Side-chain swaps in a nanobody against a predicted pPIWI-associating nuclease domain protein

The target is a predicted pPIWI-associating nuclease group 2 domain-containing protein from Alphaproteobacteria, possibly just one domain of it.

Target sequence: MATENQSRQRQIAEAVQAQEVTDTEAWSALDALSGNTVVDTVETFLEEIRIDGDAFSGPLTWYVLLRYGQGNVDQLNTSESFPGGFEGHFEDGRPVIDRMSVDVSSFYE

Starting nanobody (numbered sequentially, not by an antibody scheme): EVQLVESGGGLVQAGESLRLSCAASGSTSSIHVMGWYRQPPGKQREGVAAILRRDRTLYAESVKGRFAISKANAKNTVYLQMNSLRPEDTAVYYCKVDTIRDEYWGQGTQVTVSS

A model of the two together, with the target as the first chain:
Amino acid sequence: MATENQSRQRQIAEAVQAQEVTDTEAWSALDALSGNTVVDTVETFLEEIRIDGDAFSGPLTWYVLLRYGQGNVDQLNTSESFPGGFEGHFEDGRPVIDRMSVDVSSFYE
Amino acid sequence: EVQLVESGGGLVQAGESLRLSCAASGSTSSIHVMGWYRQPPGKQREGVAAILRRDRTLYAESVKGRFAISKANAKNTVYLQMNSLRPEDTAVYYCKVDTIRDEYWGQGTQVTVSS
């Protein structure tokens, strides 16, 4: 039970990491923060992934590079992080990510 | 719609200073990033400095320690203080502001630094 749960949590984290960033719900909010936003990585928290039957959810941290430069000479950059989350379900034993969210409100404060 | 008016450019000798100003008018409440860009002769336009919310500042490596960006919120005006100018700082300098959905550019002001 505990070992199977940990295995499923790792499986979920891998599926989250495999998501194409530009296909996520979060992308429109991140893309708006700079002229050329790049997502460096997304951090999952294995022990915080909740599994309830076939449904799962968990928190994320988005690590991004905000780029305010121009063309190929891009020197106005800053690294930022934003909290978020994901939700999904198991389908035929495989995790399917249904949504990934981000909270960028701290950028506008 | 946002309108930008730049001023303060000119011809100076190396080692001297200039202060550029850019006043924004129109629908300015949605502005969240203001910045300066420059286009050297025969080169692509490049970023110089930006100022974000809570007065966070970003600088191109080539200008760190010499240039300072600031803003006057009550006037919707961004400034670029350019100290210790070098001939390679010669360029047309553009003000740019970003709103959530759009960006707006000034018409540019020429800065020429002679040796």

All structures and outcomes here are computed predictions, and none has been checked by experiment.

1. With I100V in the binder's CDR3, the predicted grip on the target neither tightened nor loosened. The original isoleucine only grazed target A32 and Y108, both in helices, while valine rested against Y108 and no longer reached A32. These are similar branched, nonpolar side chains, so removing one carbon probably changed little about what the position offered. The starting design remained the template, the sequence on which the next swap was made.

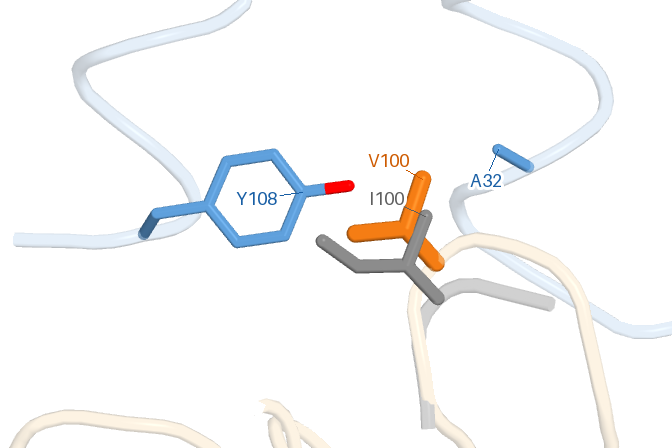
I100V near target A32 and Y108, with the old side chain in gray, the new one in orange and target residues in blue. Each close-up shows one of several predicted models, with close polar atoms joined by dashes; the description keeps to bonds found in a majority of the models.

2. Here I100R raised predicted binding. Arginine lay against target Y108, which isoleucine had only brushed, although binder L52 lost its packing with target F107. Valine had also reached Y108 without benefit, so contact alone was not the explanation. Arginine's long chain and flat, charged tip may suit a tyrosine ring better, and a positive charge could be welcome on this acidic target, though no salt bridge appeared. I100R was carried into the template.

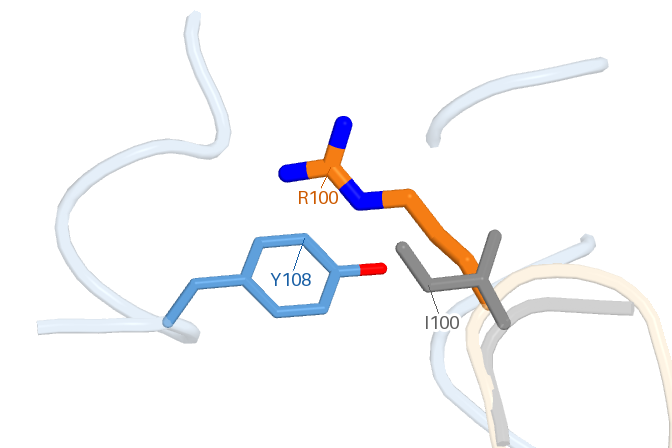
I100R beside target Y108.

3. D98Y, also in the binder's CDR3, strengthened modelled binding to the target. Aspartate had made only marginal contact with target Y68, whereas tyrosine settled against both Y68 and S34, in the target's loops. Elsewhere, binder V33 picked up target F107 and the backbone of binder G47 formed a hydrogen bond to target N72, while binder Y37 gave up its packing against target Y68 and G69. The likely benefit was that a broad ring covered surface that a short, charged side chain could not. D98Y joined I100R in the template.

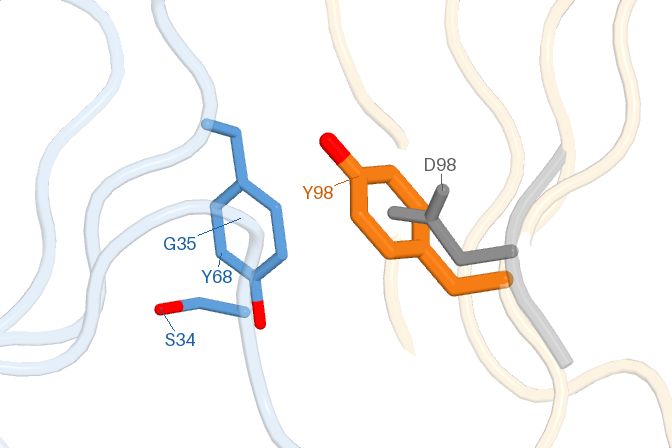
D98Y with target S34, G35 and Y68.

4. Under R56K, in the binder's CDR2, the computed interface became neither stronger nor weaker. Arginine had formed a hydrogen bond to target T78 and a salt bridge with target E80, both on a strand, and lysine kept both interactions. Binder Y37 also regained its packing with target Y68. Either long, positive side chain apparently served this polar patch. The template kept R56.

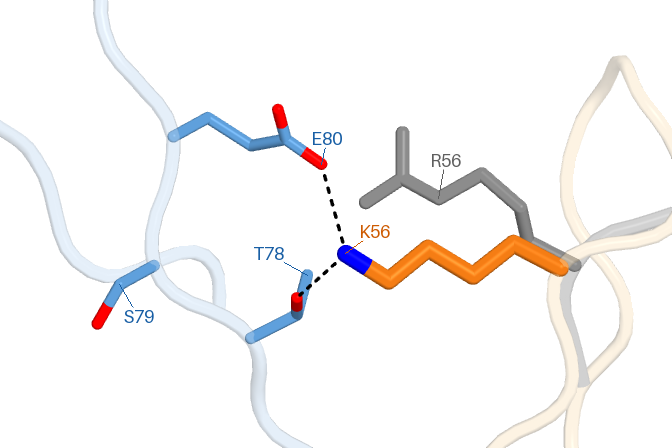
R56K alongside target T78, S79 and E80.

5. With R53K, another CDR2 swap, the modelled complex seemed just as tightly bound. Arginine had leaned on target Y108 and hydrogen-bonded to its backbone. Lysine kept the packing without the hydrogen bond, and binder L52 recovered its contact with target F107. Either that bond was worth little, as is common near solvent, or the recovered contact made up for it. R53 stayed.

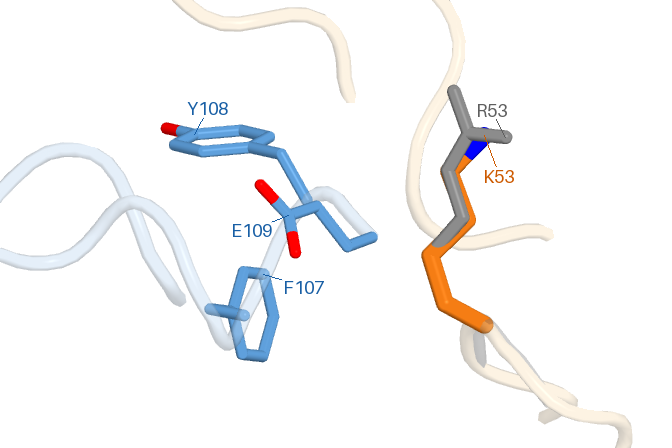
R53K near target F107, Y108 and E109.

6. K96Y, at the base of the binder's CDR3, loosened the predicted grip sharply. Lysine had been at the fringe of target Q70. Tyrosine pressed against target Y68 and G69 and hydrogen-bonded to the G69 backbone, which looked attractive in isolation, but the whole binder shifted. Binder Y37 left target Q70 for L76 and G69, with a hydrogen bond to the latter's backbone. Binder V33 lost target F107, and the bond from binder G47 to target N72 disappeared. The ring probably made its new contacts at the expense of a better overall fit. The template was unchanged.

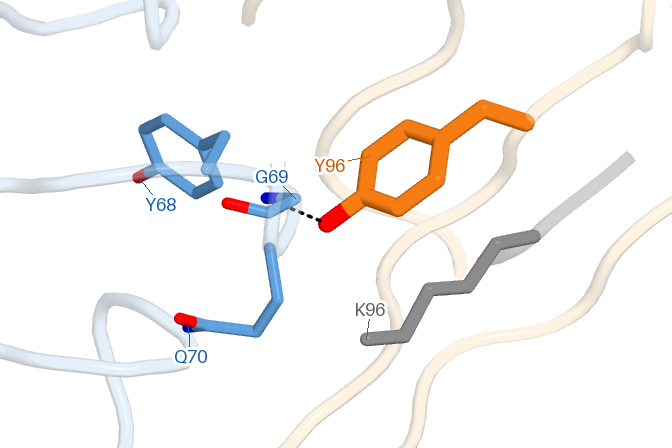
K96Y next to target Y68, G69 and Q70.

7. Here A50I, in the binder's CDR2, kept predicted binding steady. Alanine scarcely reached target L76, while isoleucine nestled against both L76 and Y68. A nonpolar side chain is a reasonable partner for those residues, and there seemed to be room for this one. The contacts did not explain why the extra packing brought no gain. A50 was retained.

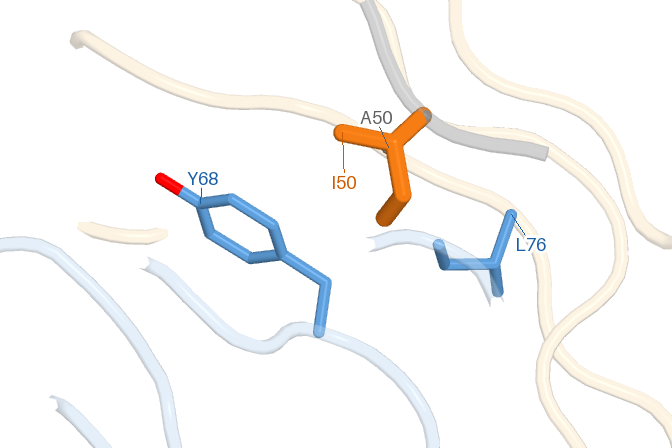
A50I with target Y68 and L76.

8. R100L in the binder weakened computed binding to the target. Leucine sat against target Y108, as arginine had. Binder Y37 gained packing with target Y68, but the backbone hydrogen bond from binder G47 to target N72 was lost. Arginine had now come out ahead of both isoleucine and leucine, and valine had only matched isoleucine. That suggested its charge or reach mattered more than nonpolar contact with the ring. R100 remained in the template.

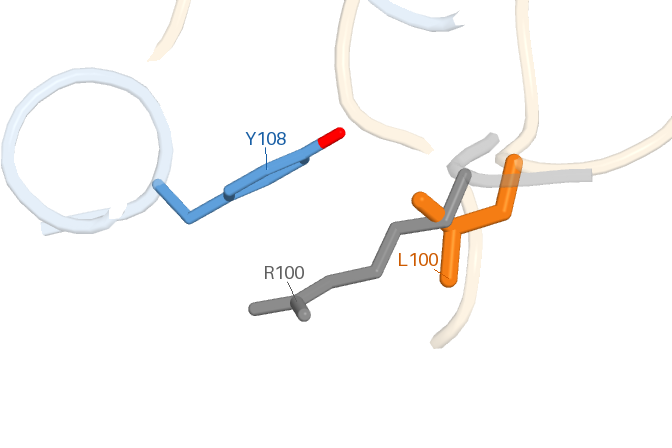
R100L beside target Y108.

9. Under V33F, in the binder's CDR1, the predicted interface became weaker. Valine had touched both target Y68 and F107, but phenylalanine kept only Y68. Binder Y98 gained a hydrogen bond to the backbone of target G35, while binder G47 again lost its bond to target N72. A compact side chain may fit between the target's aromatic residues more easily than another ring does. The swap was dropped.

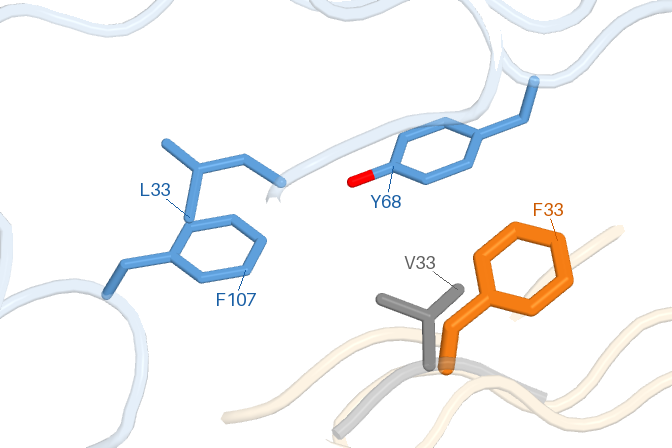
V33F among target L33, Y68 and F107.

10. With A50Y, the modelled complex seemed more loosely bound. Tyrosine made fuller contact with target L76 than alanine had, but the binder took up a different pose. Since isoleucine had been tolerated here, the likely reading was a size limit: the space could take a medium aliphatic side chain, but not a long, rigid ring. The template kept its alanine.

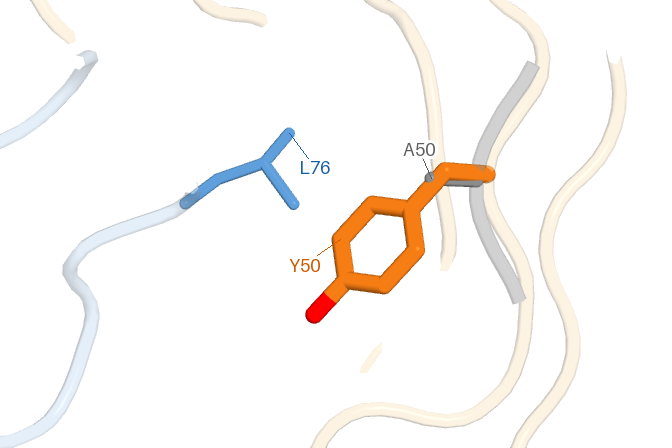
A50Y near target L76, with the old binder laid onto the new pose.

11. The predicted grip of the H32Y candidate, changed in CDR1, was about the same as the template's. Histidine had rested on target Y108, and tyrosine did likewise without finding another partner. One ring with a polar group had replaced another, and neither the added size nor the hydroxyl appeared to contribute. H32 stayed in the template.

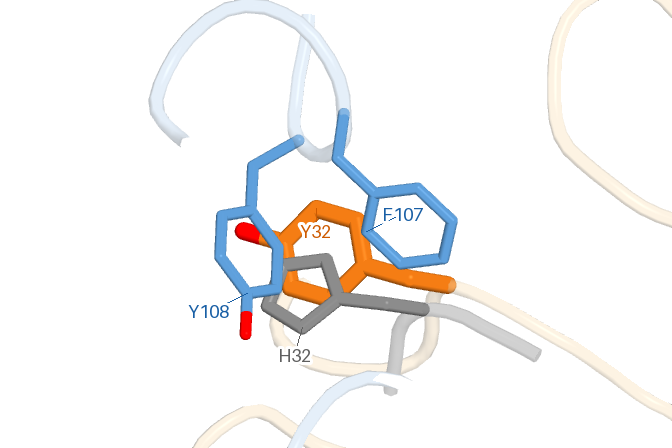
H32Y by target F107 and Y108.

12. Here T99L, in the binder's CDR3, left predicted binding level. Threonine and leucine each only skimmed target A32, so the extra nonpolar surface had little to lie against. A hydrogen bond appeared between binder R101 and target S28, without any clear benefit. Position 99 seemed peripheral to the interface, and the swap was not kept.

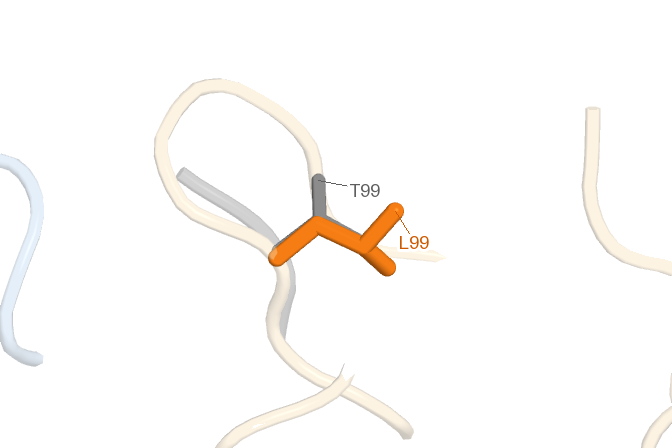
T99L, with no target residue close enough to be drawn.

13. L52Y, in the binder's CDR2, greatly weakened modelled binding to the target. In the template, leucine made only light contact with target Y68, T78 and F107. Tyrosine lay against Y68 and T78 and hydrogen-bonded to the backbone of target N77, but it did so in a different pose and without F107. Light contact evidently did not mean spare room, and the larger side chain probably could not be accommodated in the template's arrangement. L52 was retained.

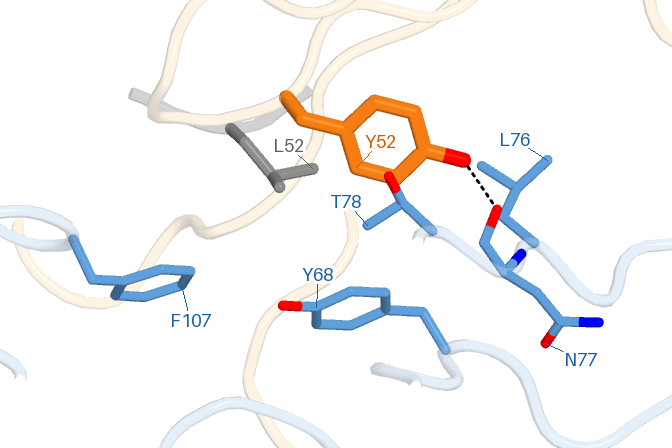
L52Y with target Y68, L76, N77, T78 and F107.

14. Under H32F, the predicted interface became stronger. Where the template's histidine had rested on target Y108 alone, phenylalanine fitted against L33, F107 and Y108, a largely hydrophobic cluster on the target's helices. Contact with target F107 was also regained by binder L52 and lost by binder V33. Tyrosine differs only by a hydroxyl and had brought no gain, so the wholly nonpolar ring was probably what mattered, since it could enter the cluster without burying a polar group. H32F was added to the template alongside D98Y and I100R.

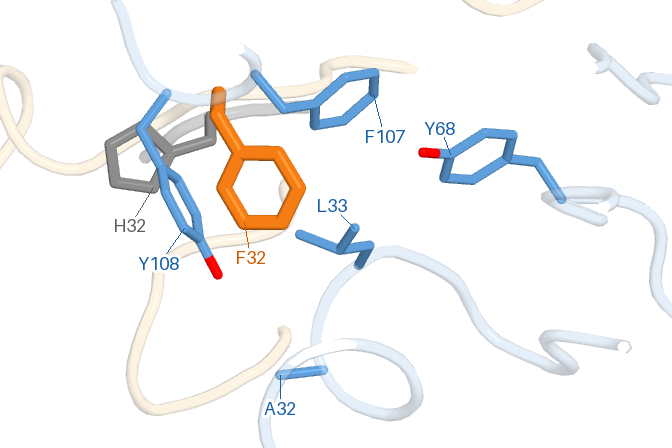
H32F among target A32, L33, Y68, F107 and Y108.

15. With K96R, the computed complex seemed more loosely bound, even though the charge was preserved. Lysine had grazed target Q70, and arginine did no more than graze Q70 and Y68. The larger changes were in the binder's framework: R45 lost its backbone-to-backbone hydrogen bond with target G71, and E46 and G47 lost their packing and hydrogen bond, respectively, with target N72. Binder Y37 gained packing with target Y68. As with tyrosine at this position, a group bulkier than lysine may have disturbed how the target loop met the framework. K96 stayed.

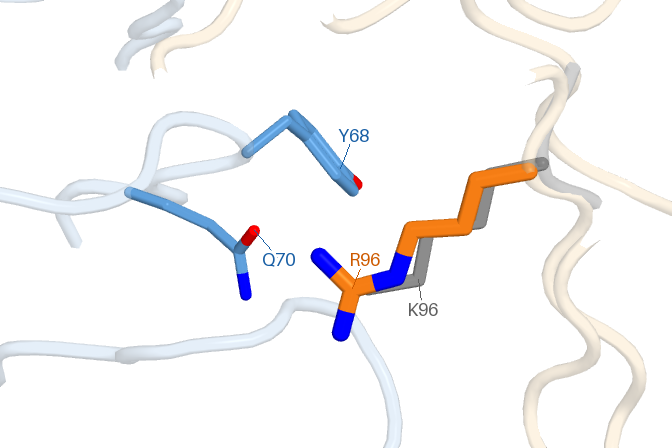
K96R near target Y68 and Q70.

16. T57E, in the binder's CDR2, neither tightened nor loosened the predicted grip. Neither threonine nor glutamate made lasting contact with the target, although binder R56 and L58 on either side did. The side chain presumably pointed away, where an added negative charge mattered little. The swap was not carried forward.

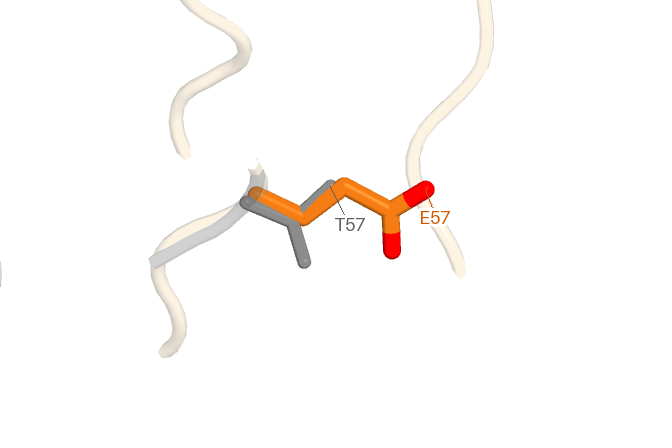
T57E, with no target residue near enough to show.

The best design was H32F/D98Y/I100R. It was predicted to bind far better than the starting nanobody, and its interface was modelled with confidence.

Final sequence: EVQLVESGGGLVQAGESLRLSCAASGSTSSIFVMGWYRQPPGKQREGVAAILRRDRTLYAESVKGRFAISKANAKNTVYLQMNSLRPEDTAVYYCKVYTRRDEYWGQGTQVTVSS

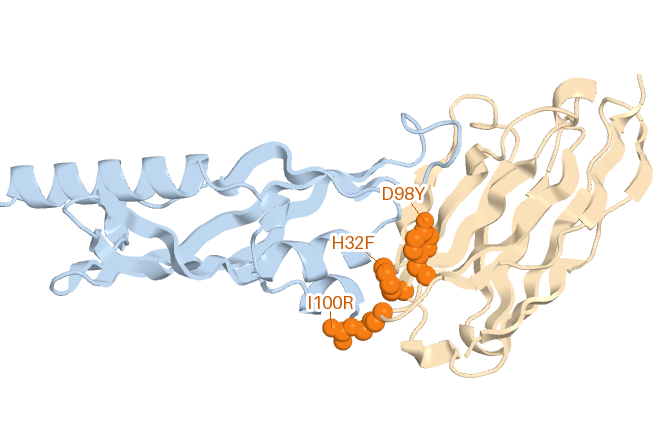
The final complex, with the target in pale blue, the binder in pale orange and the side chains that differ from the start as orange spheres.

For this target, the predictions favor a nonpolar ring at binder position 32 against target L33, F107 and Y108, a tyrosine at 98 over target S34, G35 and Y68, and arginine rather than an aliphatic residue at 100 beside target Y108. They support keeping long, positive side chains at binder 53, by target Y108 and E109, and at 56, by target T78 and E80. Lysine did about as well as arginine at each.

The framework also carried much of the modelled interface. Binder Y37, R45, E46, G47, A60, E61 and W105 met the target loop running from Y68 to L76, and binder L58 lay against target Y68 and L76 through T78. These positions were not varied, so their ideal side chains are unknown. The backbone hydrogen bond from binder G47 to target N72 vanished in several candidates with weaker predicted binding, which makes it worth watching, though it was not shown to be the cause.

The predictions argue against aromatic rings at binder 33, 50, 52 and 96, and against arginine at 96. They favor compact V33 and L52, alanine or isoleucine at 50, and lysine at 96, while the swaps at 57 and 99 made little difference. Above all, they favor added contact that leaves the binder's pose intact, since every swap that moved the binder lowered predicted binding.